The binder covered a patch of helices and adjoining loops on a TfoX N-terminal domain-containing protein from Alphaproteobacteria, where nonpolar side chains lay among a few charged ones. All structures and outcomes described here are computed predictions, and none was checked by experiment.

Target sequence: MAYDEELTARLRAALEGLVGLVEKRMMGAVCFMVDGNMICGADRAKTGERRFLFRVGKDHQDEALARPGAKLMEMGGRTMSGFIFVDAEDCGDDALRSWVALALDFVGTLPPKTEAKR

Starting nanobody sequence: EVQLVESGGGLVQPGGSLRLSCAASGFTFSKYNMYWVRQAPGKGLEWVATISKGGRITFYVDSVKGRFTISRDNAKKSLYLQMNSLRAEDTAVYYCARPKGFIQDLGGLELGLEYRGQGTLVTVSS

Backbone model:
Amino acid sequence: MAYDEELTARLRAALEGLVGLVEKRMMGAVCFMVDGNMICGADRAKTGERRFLFRVGKDHQDEALARPGAKLMEMGGRTMSGFIFVDAEDCGDDALRSWVALALDFVGTLPPKTEAKR
Amino acid sequence: EVQLVESGGGLVQPGGSLRLSCAASGFTFSKYNMYWVRQAPGKGLEWVATISKGGRITFYVDSVKGRFTISRDNAKKSLYLQMNSLRAEDTAVYYCARPKGFIQDLGGLELGLEYRGQGTLVTVSS
């Protein structure tokens, strides 16, 4: 099992009703997208920690980091501005809905990323 | 002051169509997500549809999905609901609303009385 089915189901429920929602499975992770833009996802670290990922954008970053369990995403020792990991243990359903709302508020400002160049 | 004025309701036969409009004033319309909600006779408020501030992200309650289309024109400070294939159960007073935050509690609108208009009546009847 390369991704967390429980966390995936919780994100799907929080996004219920969204037109154009796409679920993409990747190695070790799941990603939810709209118009080709990532909204949120879930993974399980190699050390076993279960966590969500939210794309909240730079303007929402300080607000996001004040919330319980929030940490900037790091890749290869570099921080990824506007991307927030949240420990699943700190993220009940009310908190999850609030995180999803924050991410959608940002993603809704982004232009579509169409795949159809042909 | 915040004002939301709905219009476009009326009497229509089952299978018919209506287009609702909402004129907004007293706030920066383009900075807010917007909602359509409805209240059927003798029932509580039901969330119908949400549109993001930029107009690109939309949500619908399952009972109207594929039949209703929410849209907005930020330059005209206007919100719209195109209602097609109307059914008797769509009979309600329809309100546009500016609730706090983005909707994620599909059944738990905090009434929103401070940030909705007086409504427009839609009656779907033979």

Numbering runs sequentially along each chain, with no antibody scheme. At the start, the binder's CDR2 loop lay across the patch, with its K53 forming a salt bridge to target D105, while F102 and Q104 in CDR3 rested against target A101. Each step was compared with the parent, meaning the best design up to that point.

The first step, R56D in CDR2, was strongly disfavored by the calculation. The arginine had rested against target P112, and the variant could not be placed reliably on the target. Aspartate is much shorter and reverses the charge, which may have been unwelcome near target D35.

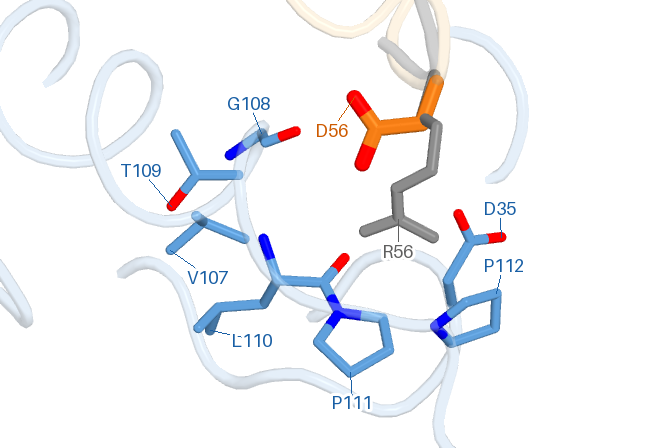
R56D overlaid on the parent's pose near target D35 and P112, with the old side chain gray, the new one orange and target residues blue. Here and below, any dashes link polar atoms that lie close in one sampled model; a bond that most other predictions lack is treated as absent in the text.

The calculation also heavily disfavored F59Y in CDR2. The phenylalanine had nestled among target L15, E16, G17, L18 and L104, but tyrosine gave no dependable complex. Its only addition is a hydroxyl, which may have been hard to accommodate among the leucines.

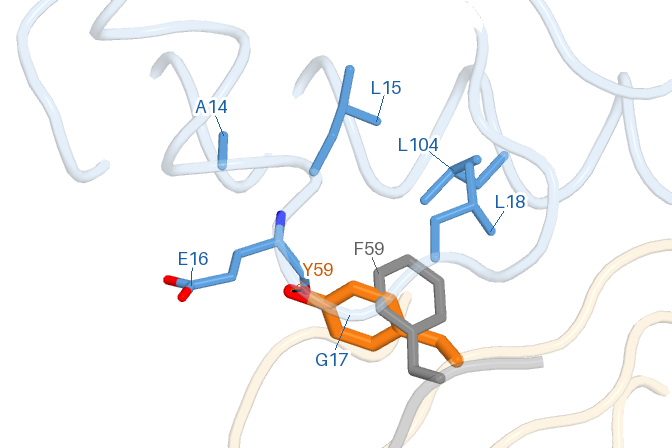
F59Y beside target L15, E16, G17, L18 and L104.

I57D, in the same loop, was disfavored by a wide margin. The isoleucine had contacted target L18, V34, V107 and G108, whereas the variant's position was uncertain. Burying a carboxylate against such a nonpolar surface would probably strip away its water with little in return.

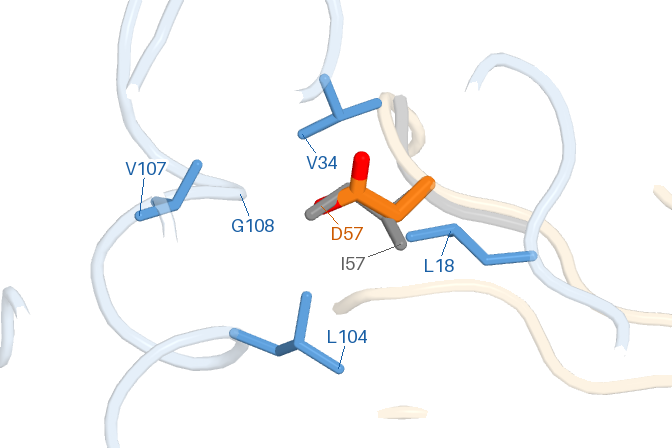
I57D overlaid on the parent's pose, with target L18, V34, V107 and G108.

Next came R56I, which was sharply disfavored. No trustworthy pose showed whether isoleucine could take over the contact with target P112. A nonpolar side chain might seem to suit proline, so the result suggested that arginine's reach or charge mattered.

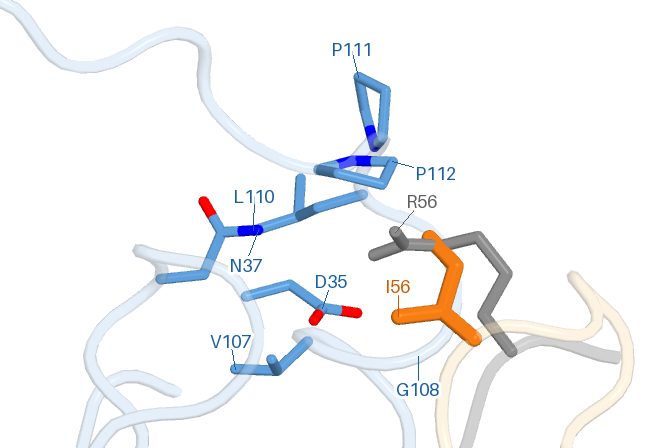
R56I near target D35, L110, P111 and P112.

With F59S, the design was again strongly disfavored and had no well-defined binding mode. Small, polar serine probably left empty the space that the ring had filled between target L15, L18 and L104.

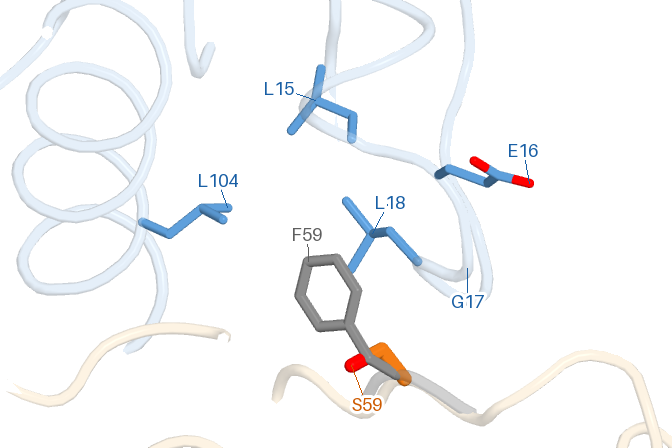
F59S overlaid on the parent's pose, with target L15, L18 and L104.

Pairing R56N with I57V gave a variant that the calculation heavily disfavored. Both side chains became shorter, plausibly pulling back from target P112 and from the surface around target L18 and V34. The complex was unreliable, and the two effects could not be separated.

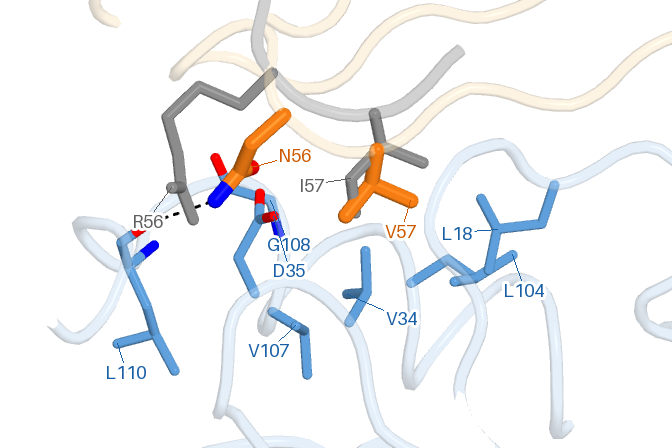
R56N and I57V with target L18, V34, D35 and V107.

T58K together with F59Y was disfavored. Binder T58 had made a main-chain hydrogen bond with target V19, and the variant's uncertain placement left the fate of that bond unknown. The penalty was milder than for F59Y alone, but the contacts did not explain why.

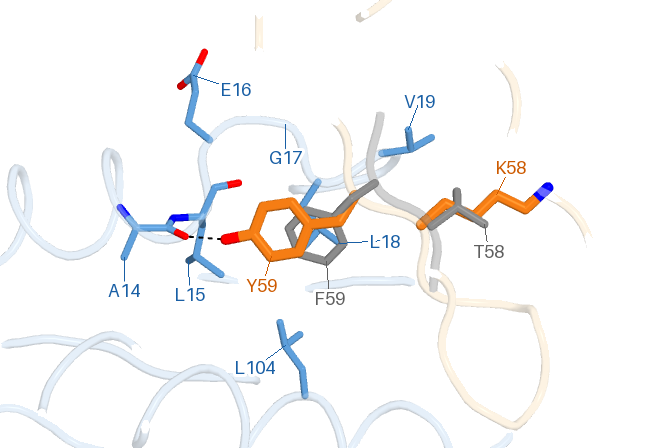
T58K and F59Y beside target L15, L18, V19 and L104.

The CDR2 substitution S52K was strongly disfavored. Serine had only grazed target G108, yet lysine left no convincing pose. A residue with little contact can still occupy a tight space, and a long, charged replacement may not have fitted.

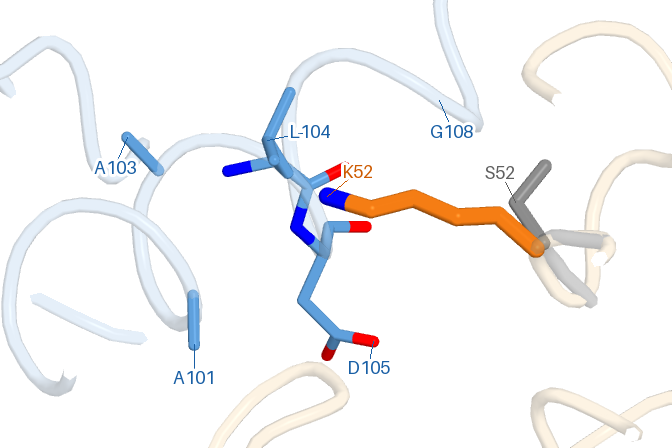
S52K overlaid on the parent's pose near target L104, D105 and G108.

Combining F59Y with G108F in the binder's CDR3 was greatly disfavored too. That glycine had made no consistent target contact, and neither new ring could be located with confidence. Since F59Y had carried a large penalty alone, the step said little about G108F.

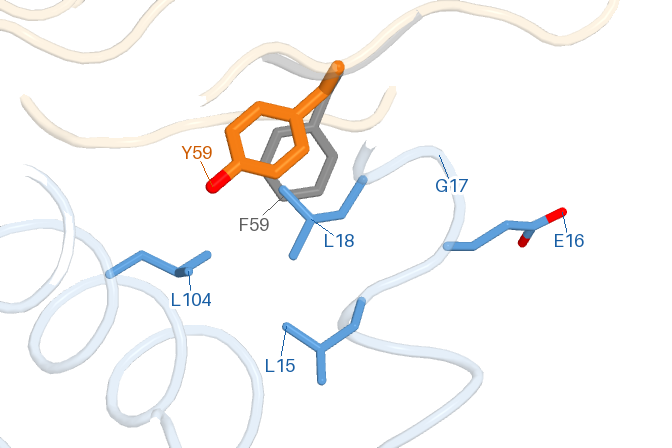
F59Y overlaid on the parent's pose among target L15, G17, L18 and L104.

N33W, in CDR1, was strongly favored by the calculation. Asparagine had merely brushed target D105, whereas tryptophan lay against target L104 and D105 and hydrogen-bonded to the latter. An indole offers a broad nonpolar face and an NH donor, which likely suited a leucine next to an aspartate. This variant became the parent.

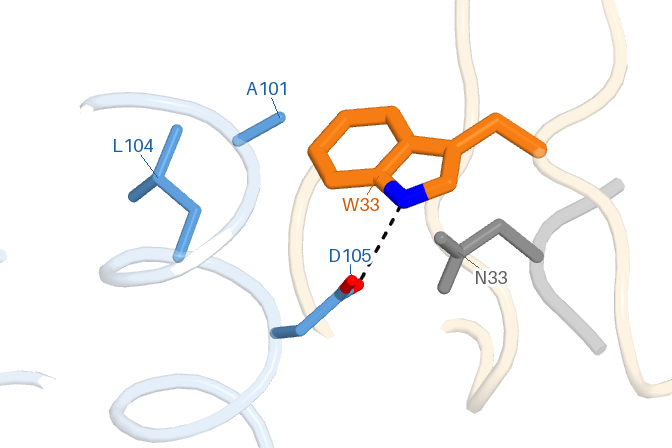
N33W with target A101, L104 and D105.

F102E in CDR3 was neither favored nor disfavored, so the parent stayed. Phenylalanine had leaned on target R97 and A101; glutamate found no lasting partner, despite the nearby arginine. Binder L106 gained contact with target A101, perhaps making up for the ring.

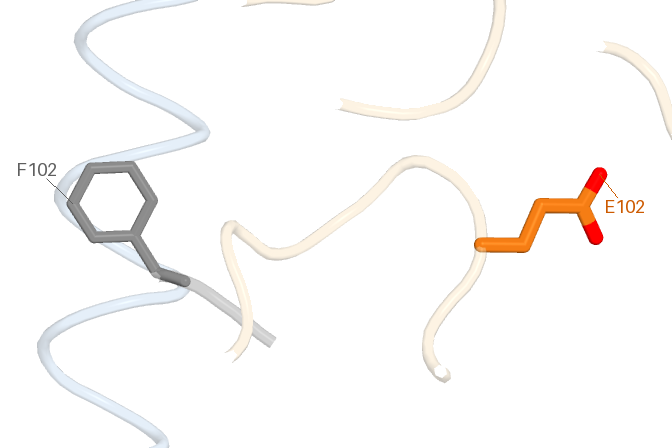
F102E, with the parent overlaid on the variant's pose.

The calculation favored the next pair, T58I and F102K. Isoleucine kept the main-chain hydrogen bond to target V19 and added packing against that valine, a plausible nonpolar gain. Lysine gave up the ring's contacts with target R97 and A101, while binder E110 formed a salt bridge to R97. Binder K53 and I57 lost their packing against target D105 and V34, respectively. Neither substitution could be credited alone, and both were carried forward.

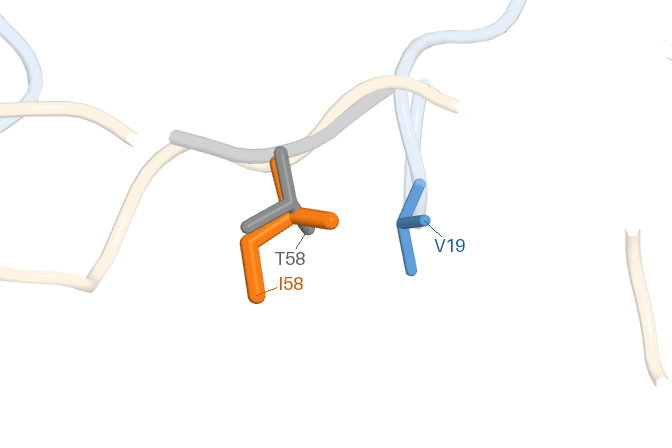
T58I beside target V19.

I57T was strongly disfavored against this new parent. Isoleucine had touched target L104 and G108, but threonine reached only L104, and the bridge from binder E110 to target R97 disappeared. As with aspartate earlier, a smaller, more polar residue seemed poorly matched to this spot.

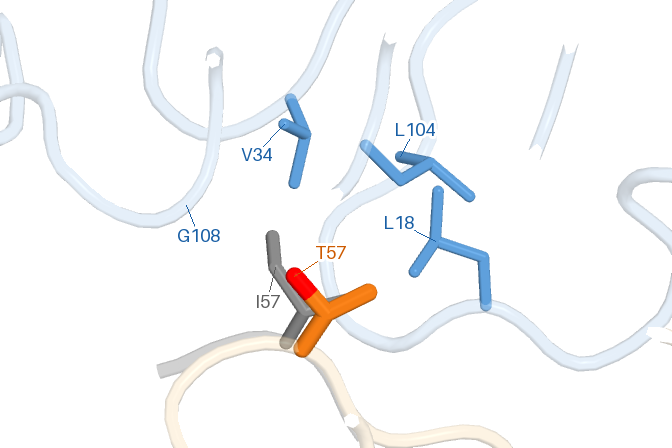
I57T with target L18, V34, L104 and G108.

Q104P in CDR3 was favored and became part of the parent. The glutamine had by then no persistent target contact, while proline settled against target A101, although binder E110 lost its bridge to target R97. Proline's compact ring may have suited the small alanine, and it may also have stiffened the loop.

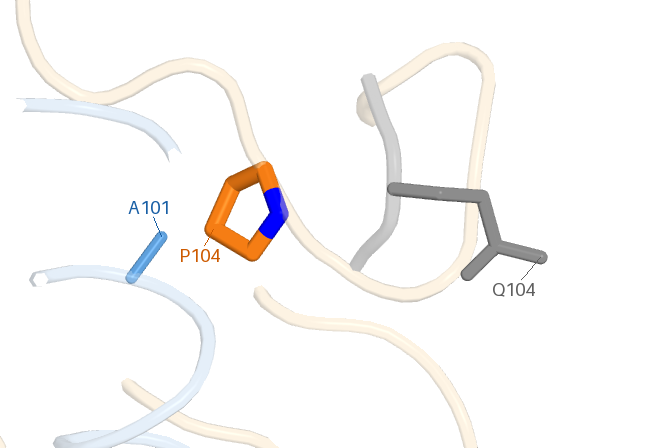
Q104P near target A101, with the parent overlaid on the variant's pose.

The calculation was indifferent to the binder substitutions I58L and G108A, which were not kept. Leucine reproduced isoleucine's main-chain bond and packing with target V19, alanine skimmed target R97 where glycine had made no stable contact, and binder I57 regained target V34. The exchange at position 58 appeared conservative, though it was not tested alone.

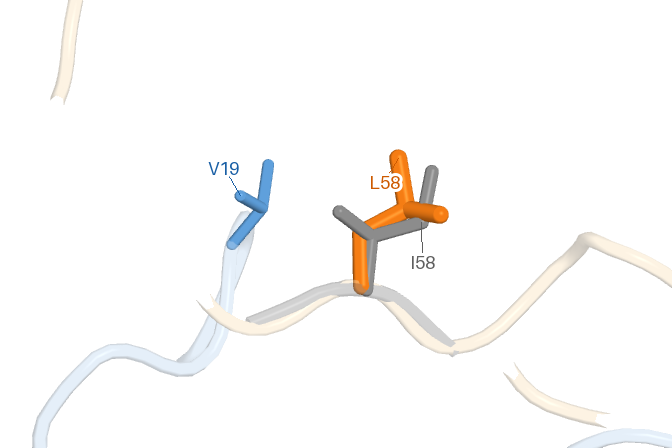
I58L beside target V19.

F59S, tried again on the current parent, was disfavored. The ring's broad contact with target L15 through L18 and L104 shrank to a light touch on G17 and L18. The penalty was smaller than in the starting design, possibly because contacts added elsewhere helped hold the binder in place.

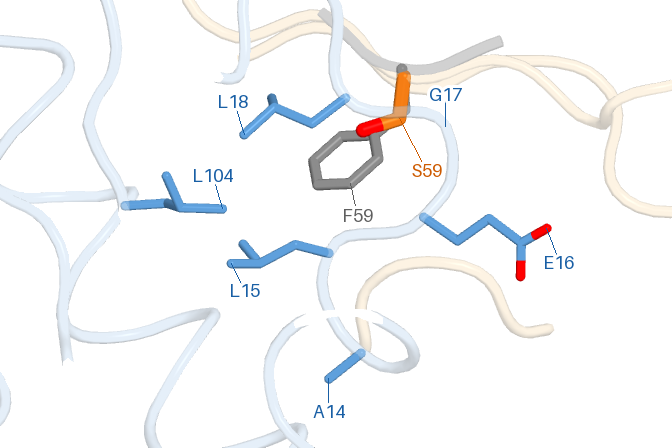
F59S with target L15, E16, G17, L18 and L104.

The best design of the series carried N33W, T58I, F102K and Q104P. The calculation strongly favored it over the start, and its interface was predicted with confidence.

Final nanobody sequence: EVQLVESGGGLVQPGGSLRLSCAASGFTFSKYWMYWVRQAPGKGLEWVATISKGGRIIFYVDSVKGRFTISRDNAKKSLYLQMNSLRAEDTAVYYCARPKGKIPDLGGLELGLEYRGQGTLVTVSS

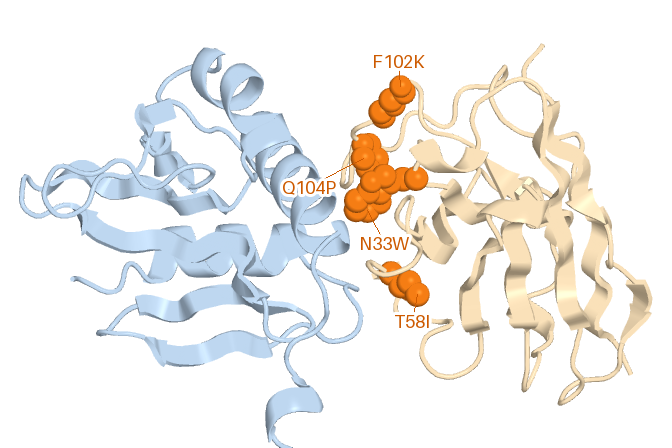
The whole final complex, with the target pale blue, the binder pale orange and side chains that differ from the start as orange spheres.

Overall, the predictions favored a nonpolar core built on the binder's CDR2: phenylalanine at 59 against target L15, L18 and L104, isoleucine at 57 against target L104 and G108, and probably a branched aliphatic residue at 58 over target V19. Main-chain hydrogen bonds from binder I58 and framework Y60 ran to target V19 and G17. They also favored tryptophan at 33, which shared target D105 with binder K53, and arginine at 56, which in the final model bridged to target D35, hydrogen-bonded to the backbone of target L110 and covered P112.

In CDR3, the predictions favored proline at 104, which joined binder I103 and L106 around target A101, while position 102 tolerated either charge. They argued against shortening or neutralizing binder R56, putting polar residues at 57, adding a hydroxyl to F59 or removing its ring, and placing a long, charged side chain at 52.